A glutamate on a target helix sits among the antibody's polar groups, hydrogen-bonded by both the heavy chain (HC) and the light chain (LC). It belongs to a helix-turn-helix transcriptional regulator from Vibrio, and the binder is an antibody Fv. All structures and binding outcomes here are computed, and none has been tested by experiment.

Target sequence: MNNINQPAKTNHQQTVQRLLTYSDVCEITNRSRKTIWAKVQNNSFPRPVKQGNRTVGWRQSDIELWINSNIGGSANA

Starting antibody: VH: QVQLVQSGAEVKKPGASVKVSCKASGYDIFYFFSHWVRQAPGQGLEWMGYIQPLFDNTKYNEKFKGKATMTSDTSASTAYMELSSLRSDDTAVYYCARAELGNPGLLDYWGQGTTVTVSS VL: DIVMTQSPSTLSASVGDRVTITCKASQSIRTRLAWYQQKPGKAPKLLISDASTLQSGVPSRFSGSGSGTEFTLTISSLQPDDFATYFCQQGRSSPYTFGQGTKLEIK

Predicted starting complex, target first:
Amino acid sequence: MNNINQPAKTNHQQTVQRLLTYSDVCEITNRSRKTIWAKVQNNSFPRPVKQGNRTVGWRQSDIELWINSNIGGSANA
Amino acid sequence: QVQLVQSGAEVKKPGASVKVSCKASGYDIFYFFSHWVRQAPGQGLEWMGYIQPLFDNTKYNEKFKGKATMTSDTSASTAYMELSSLRSDDTAVYYCARAELGNPGLLDYWGQGTTVTVSS
Amino acid sequence: DIVMTQSPSTLSASVGDRVTITCKASQSIRTRLAWYQQKPGKAPKLLISDASTLQSGVPSRFSGSGSGTEFTLTISSLQPDDFATYFCQQGRSSPYTFGQGTKLEIK
Repeated sequence: MNNINQPAKTNHQQTVQRLLTYSDVCEITNRSRKTIWAKVQNNSFPRPVKQGNRTVGWRQSDIELWINSNIGGSANA
Repeated sequence: QVQLVQSGAEVKKPGASVKVSCKASGYDIFYFFSHWVRQAPGQGLEWMGYIQPLFDNTKYNEKFKGKATMTSDTSASTAYMELSSLRSDDTAVYYCARAELGNPGLLDYWGQGTTVTVSS
Repeated sequence: DIVMTQSPSTLSASVGDRVTITCKASQSIRTRLAWYQQKPGKAPKLLISDASTLQSGVPSRFSGSGSGTEFTLTISSLQPDDFATYFCQQGRSSPYTFGQGTKLEIK
């Protein structure tokens, strides 16, 4: 079955211009900031891009990959 | 080809309800945001809220909480918005629009609009 | 709520003119700014995303610039098809607010 509207892998090497903030990620995933932070700490959510100790945000492509794994994913999907 | 087709114009009396539909084709609404935007006669655009089925994510502009109820039927590829307790100032064109999952605030495709007229 | 303020509200211009429409946000929206074109009786159409990214099929005479709180839409040489109402909209955070619109009229 083809799900033509699943998030497609795109050539988003340019997503540095469109880094997703904490607030973006929380809105997309319908999760609290605390929940996202905890998931980053236990490796169940993509690591953010950092500048020193400051979280700058997430690459859109990393979030899309995580979404695909979380929803359609098995190890072999 | 992405397309959003809305239900037809409605004429209602004050106190009634109306349910507007937005049928999507060319994509699976499960993975997208479906937004609703209002435009009163001769006025600008006003964001009302969205529904995003994937994460069970529904949000309303505070102005429309209690007025609008947004739902979806993903198997029918259709988003809905119901307006309750209609008043004459609810007279407007109501648009649905979609946003990609990674860019929730960008309304890239729009339905043709549904005119709701509330008059005594 | 992030308030979006457009200027001017109405603009009269002739075919061939260079036109600039300004949009100001009440707080930084980074580059999360979209421009829409709306013709009478029609739905809005996305022209520009992320302040400056031209959507597919949009003529190259349209351009956008800005970041933070100030943004511009420029039409380098107006064509008859460009007479419409233009809206900016912030995509930074819900509620995703619009500017009040700029009606571009033929002189």

Numbering is sequential along each chain. Antibody residues carry HC or LC, and residues without a prefix are the target's. The glutamate is E27, initially held by HC Y50, LC S94 and LC Y96. Beside it, I28 forms a nonpolar patch with W66 and I67, while R18 and D24 offer charges to the LC. Each design makes one substitution in the parent, the best design so far.

Would HC F33W hurt the antibody's grip on the target?

Prediction: No, it would improve it. In CDR-H1, phenylalanine only grazes E27 and I28, whereas tryptophan packs against both as the pose shifts. The larger ring probably fills space that the smaller one leaves open. This design becomes the parent.

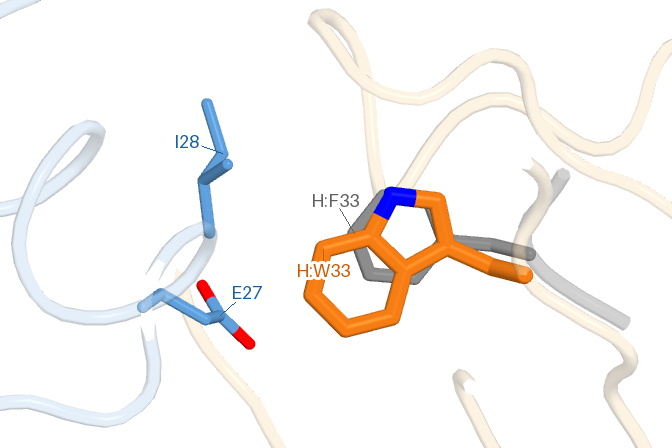
HC F33W beside E27 and I28, with the old side chain gray, the new one orange and target residues blue. Each close-up shows one of several predicted models, with close polar atoms joined by dashes; the discussion ignores those that don't recur across predictions.

True or false: compared with the parent, HC N57Q changes binding very little.

Prediction: False; binding deteriorates sharply. The CDR-H2 asparagine hydrogen-bonds to the E27 backbone and rests against N30. With glutamine, the complex cannot be modeled reliably, so its contacts are unknown. An extra methylene may carry the amide past its backbone partner. Asparagine stays.

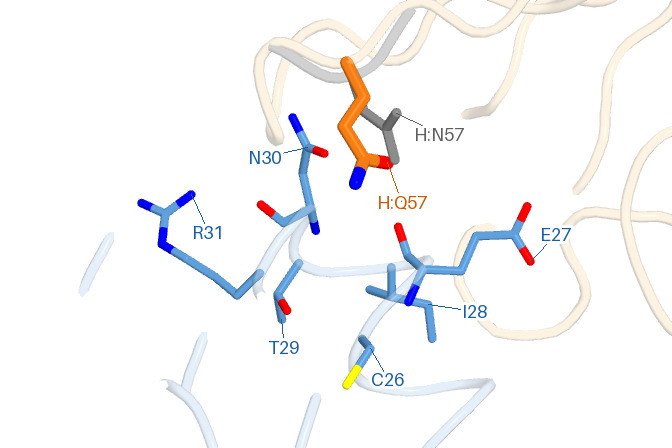
HC N57Q laid onto the parent's pose, near E27, I28, T29 and N30.

What is the expected binding outcome of LC R32E?

Prediction: Probably much weaker binding. The CDR-L1 arginine forms a salt bridge with D24 and lies against R18 despite their shared positive charge. The glutamate design yields no trustworthy pose. It plausibly turns attraction to D24 into repulsion, and it is dropped.

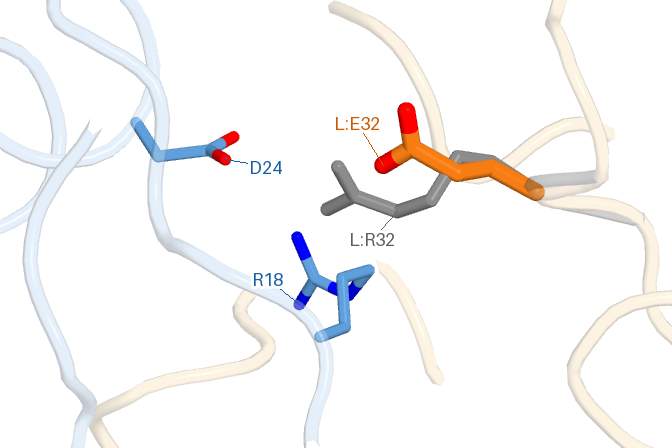
LC R32E laid onto the parent's pose, with R18 and D24.

Does LC R92E undermine what the parent already does well?

Prediction: No, it keeps pace. Either side chain at this CDR-L3 position only brushes D24, which may explain why reversing the charge is tolerated here. The pose shifts, bringing HC L101 against I67 and letting HC N103 pack and hydrogen-bond with R18, without net benefit. The parent stands.

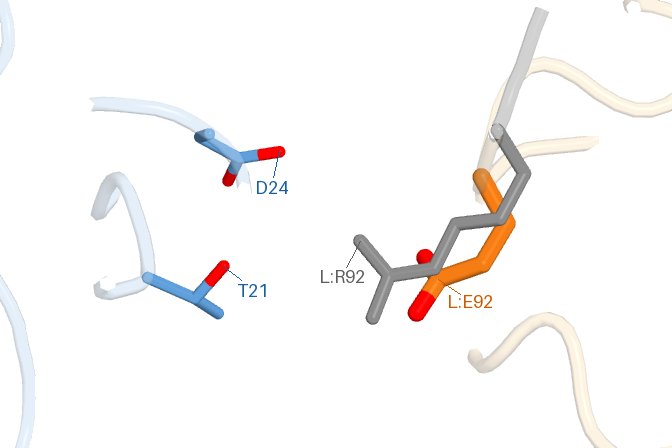
LC R92E near T21 and D24.

Would HC Y31N loosen the antibody's hold?

Prediction: Yes, it would weaken binding. The CDR-H1 tyrosine lightly touches I67, while asparagine makes no lasting contact. In the shifted pose, HC L101 meets I67, HC N103 hydrogen-bonds to R18 and LC R92 pairs with D24, yet these gains do not compensate. The ring may matter more than its faint contact suggests, and tyrosine is retained.

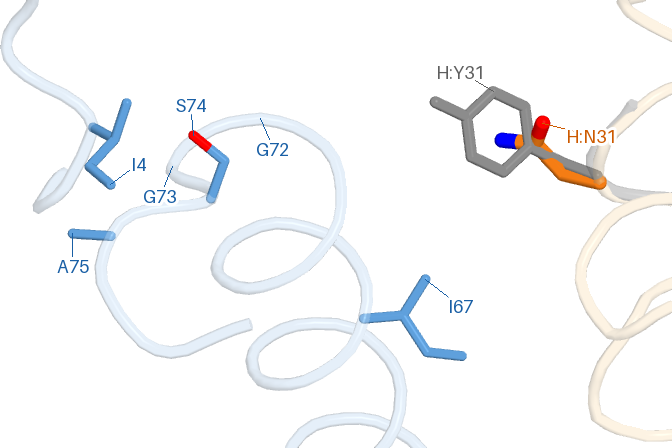
HC Y31N with I4, I67 and the stretch from G72 to A75.

True or false: HC N103S makes little difference to binding.

Prediction: False; binding improves. Asparagine and serine both merely skim R18 from CDR-H3. The pose shifts, but the contacts do not explain the gain. HC N103S joins HC F33W in the parent.

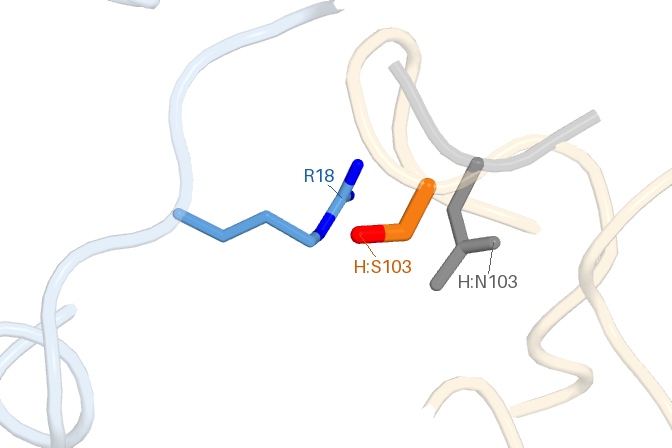
HC N103S beside R18.

What should HC E100R do to binding?

Prediction: Probably leave it unchanged. The CDR-H3 glutamate has no persistent target contact, and arginine just reaches Q6. Elsewhere, the HC F55 backbone gains a hydrogen bond to N30 and HC P104 packs against E27. The substituted side chain seems too peripheral for its charge to matter, and it is not carried forward.

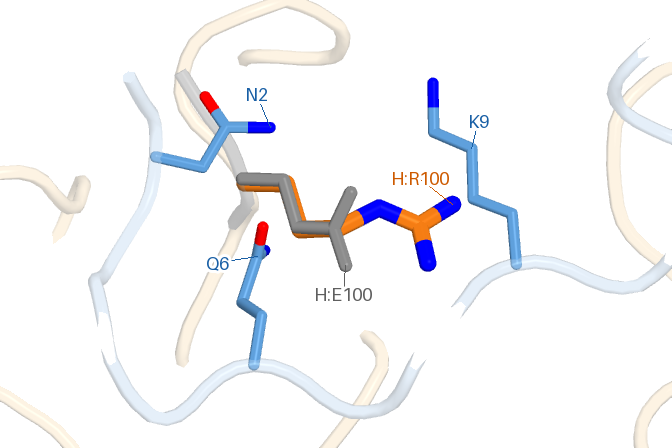
HC E100R with N2, Q6 and K9.

Does LC R32Y undercut the parent's hold on the target?

Prediction: Yes, it undercuts it. Tyrosine packs and hydrogen-bonds with both R18 and D24, and LC D50 gains a salt bridge to R18. The close approach of positive charges is gone, but so is arginine's salt bridge to D24. In this parent, that charge pair may be worth more than its replacements. Arginine stays.

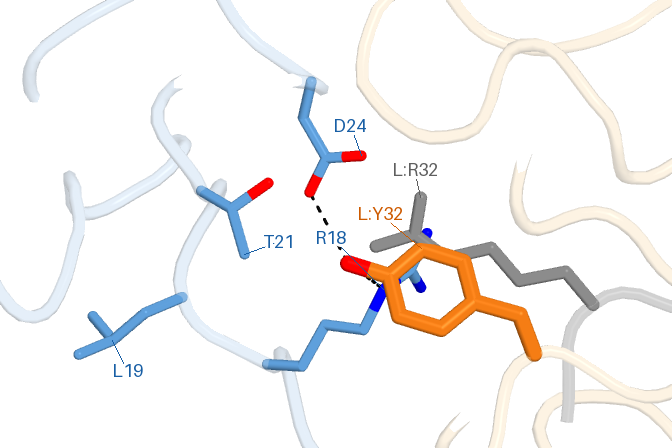
LC R32Y among R18, L19, T21 and D24.

Would HC G102L hurt the antibody's grip?

Prediction: No, it would strengthen it. The CDR-H3 glycine offers a backbone hydrogen bond to R18, which leucine trades for packing against L20, I28 and Q60. As the pose shifts, HC L101 takes over I67 from HC L54 and HC F55, HC P104 meets E27, and the HC F55 backbone bonds to N30. Burying more nonpolar surface around L20 and I28 likely drives the gain. This design becomes the parent.

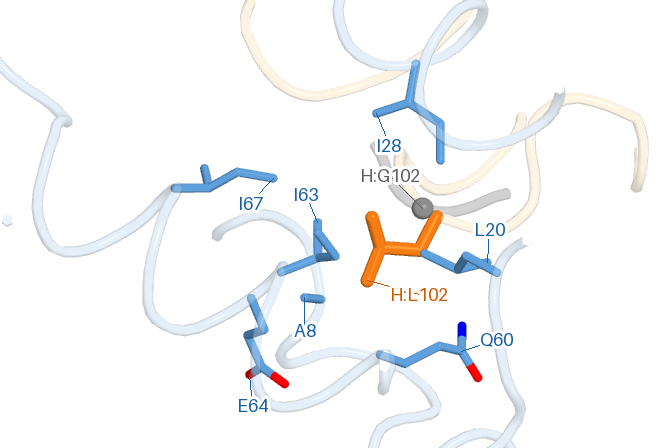
HC G102L with L20, I28, Q60 and neighboring target residues.

True or false: HC S103Y leaves binding much as it is in the parent.

Prediction: True. Where serine grazes R18, tyrosine packs against R18 and Q60 and hydrogen-bonds to Q60. The pose moves, and HC Y31 and HC L101 settle against I4. These extra contacts may only repay the cost of immobilizing flexible groups and stripping water from them. Serine is kept.

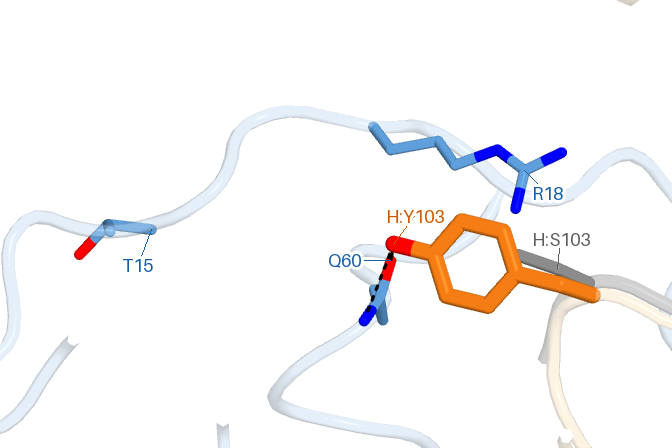
HC S103Y near T15, R18 and Q60.

What binding outcome is expected from LC G91T?

Prediction: Probably unchanged binding. Neither glycine nor threonine keeps contact with the target from this CDR-L3 position. The loop appears to have room for a small branched side chain but gains nothing from it, so the parent stands.

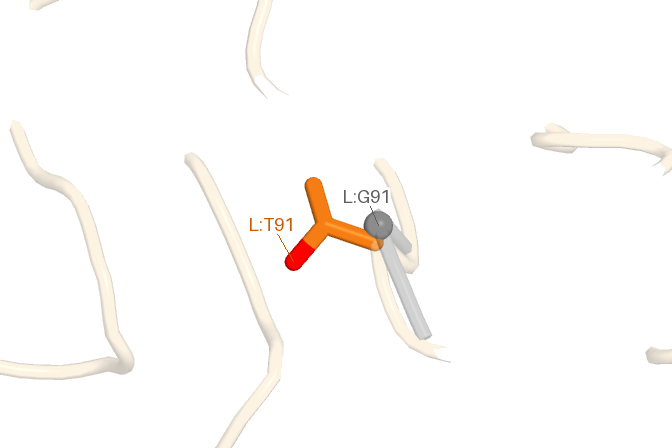
LC G91T, with no target residue close enough to draw.

Does LC R32Y undermine the parent now that it carries HC G102L?

Prediction: No, it keeps pace. Tyrosine replaces the D24 salt bridge with a hydrogen bond and packing, and gives up arginine's contact with R18. In the shifted pose, LC S94 hydrogen-bonds to E27 while HC P104 loses its packing there. The same substitution was costly earlier, so HC L102 may make the interface less dependent on the salt bridge. With no gain, arginine remains.

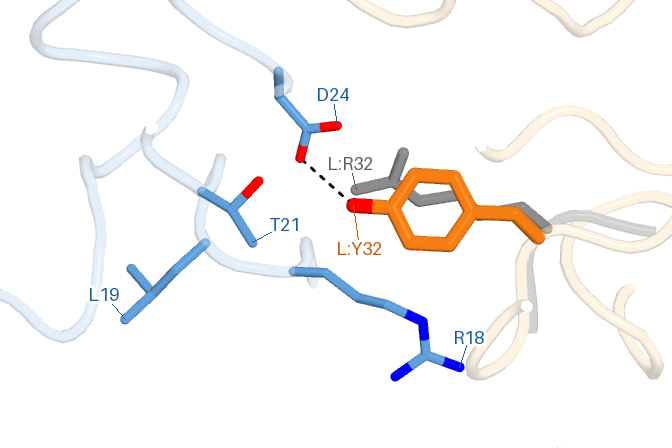
LC R32Y with R18, L19, T21 and D24.

Would HC Y31F weaken the antibody's hold?

Prediction: No, binding should hold steady. In this parent, tyrosine only brushes I71. Phenylalanine packs against I4 and I71, and the pose shifts, with LC R32 hydrogen-bonding to the L19 backbone. Set beside the asparagine result, this suggests that the ring is useful and the hydroxyl dispensable. The parent is unchanged.

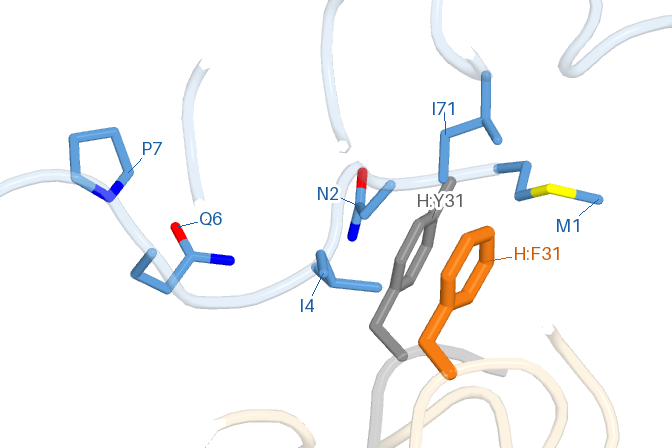
HC Y31F near I4, Q6, P7 and I71.

True or false: LC S94A changes binding very little.

Prediction: True. This CDR-L3 serine hydrogen-bonds to E27 in the starting antibody, but in the parent it only skims that residue, as does alanine. The pose shifts and LC R32 bonds to the L19 backbone. The hydroxyl apparently contributes little here, though removing it brings no advantage, so serine stays.

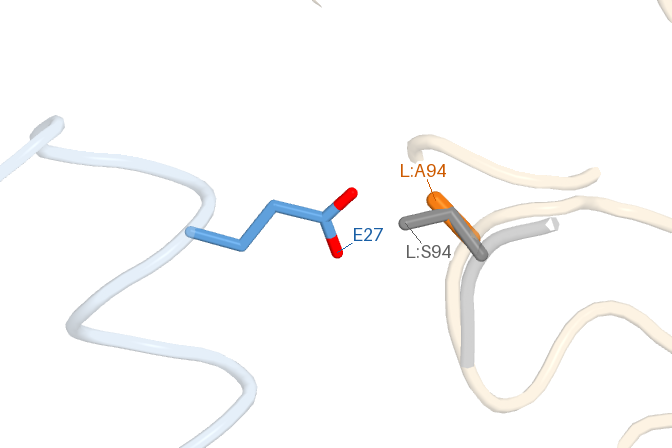
LC S94A beside E27.

How is binding expected to respond to HC S103R?

Prediction: Probably very little. Serine's light touch on R18 gives way to a positive charge close to R18's own, while LC R32 gains a hydrogen bond to the L19 backbone. Water and side-chain flexibility may soften the repulsion. The substitution is not adopted.

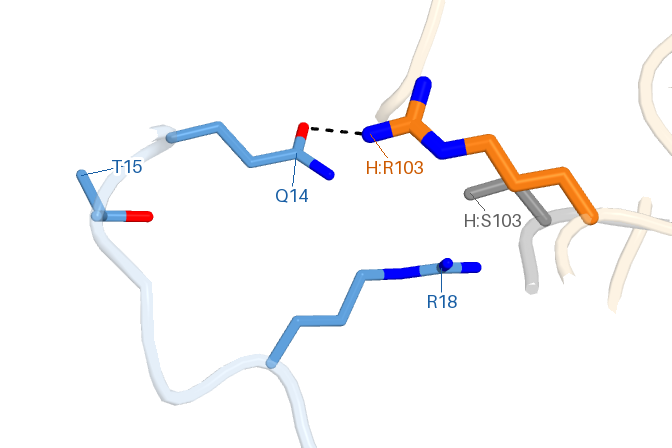
HC S103R with Q14, T15 and R18.

Does HC F55L undermine what the parent does well?

Prediction: Yes, it undermines binding. The CDR-H2 phenylalanine lies against I28, T29 and W66, and its backbone bonds to N30. Leucine keeps I28 and reaches I67 but loses the rest. The pose shifts, removing HC W33's packing on E27, HC Q52's bond to the I28 backbone and HC D56's backbone bond to N30. A new salt bridge from HC K59 to E27 and hydrogen bonds to R18 from HC S103 and the HC L102 backbone do not make up the loss. The broad ring probably helps seat the whole loop, and it is retained.

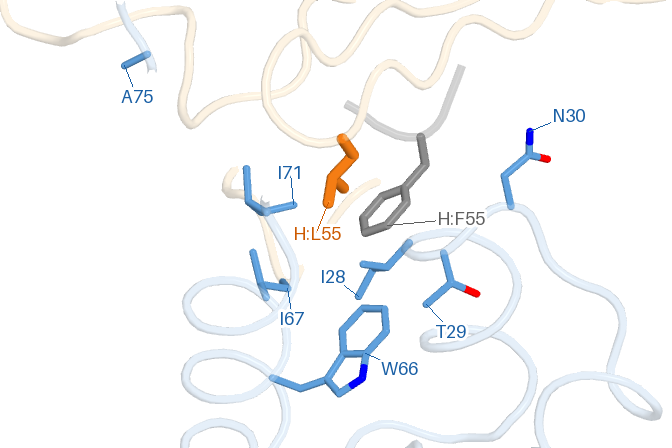
HC F55L among I28, T29, N30, W66 and I67.

Would LC Y96K hurt the grip on the target?

Prediction: No, binding should stay level. The CDR-L3 tyrosine's hydrogen bond to E27 becomes a salt bridge from lysine. HC S103 and the HC L102 backbone gain hydrogen bonds to R18, while LC R92 loses its bond to S23 and its salt bridge with D24. Either side chain seems to satisfy E27, and the other changes may cancel. Tyrosine stays.

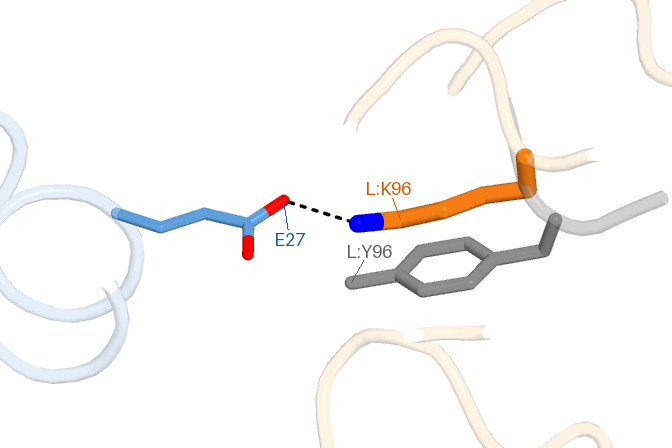
LC Y96K beside E27.

True or false: compared with the parent, HC Y31W has little effect on binding.

Prediction: True. Tryptophan turns tyrosine's glancing contact with I71 into packing against I4 and I71. The pose shifts and LC R32 bonds to the L19 backbone, just as with phenylalanine. An aromatic ring seems sufficient here, with no reward for extra size, and the parent stands.

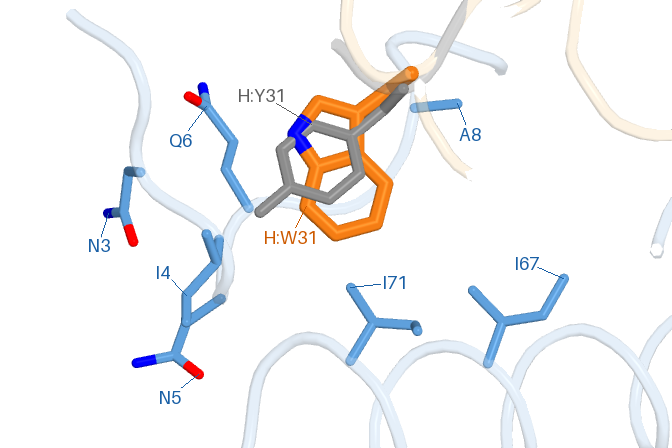
HC Y31W near I4, Q6, I67 and I71.

The best design overall combines HC F33W, HC G102L and HC N103S. It is predicted to bind far better than the starting antibody, with a confidently modeled interface.

Final antibody: VH: QVQLVQSGAEVKKPGASVKVSCKASGYDIFYFWSHWVRQAPGQGLEWMGYIQPLFDNTKYNEKFKGKATMTSDTSASTAYMELSSLRSDDTAVYYCARAELLSPGLLDYWGQGTTVTVSS VL: DIVMTQSPSTLSASVGDRVTITCKASQSIRTRLAWYQQKPGKAPKLLISDASTLQSGVPSRFSGSGSGTEFTLTISSLQPDDFATYFCQQGRSSPYTFGQGTKLEIK

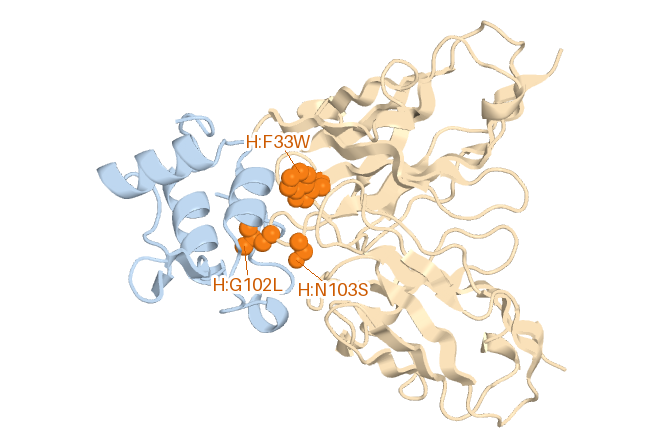
The final complex, with the target pale blue, the antibody pale orange and the side chains from HC F33W, HC G102L and HC N103S as orange spheres.

Against this target, the predictions favor close nonpolar packing around I28: tryptophan at HC 33, leucine at HC 102 reaching toward L20, and phenylalanine over leucine at HC 55, next to W66. HC L101 and HC P104 complete that cover. E27 takes hydrogen bonds from HC Y50 and LC Y96, where lysine also serves, and its backbone suits the short amide of HC N57. Facing D24, arginine is the dependable choice at LC 32, with tyrosine matching it only once HC L102 is present. At the rim, the models favor an aromatic residue at HC 31 and serine over asparagine at HC 103, where tyrosine and arginine do about as well as serine.

The predictions argue most strongly against lengthening HC N57 to glutamine or placing a negative charge at LC 32, and also against giving up the rings at HC 31 and HC 55. Extra contacts at the rim bring no expected gain by themselves.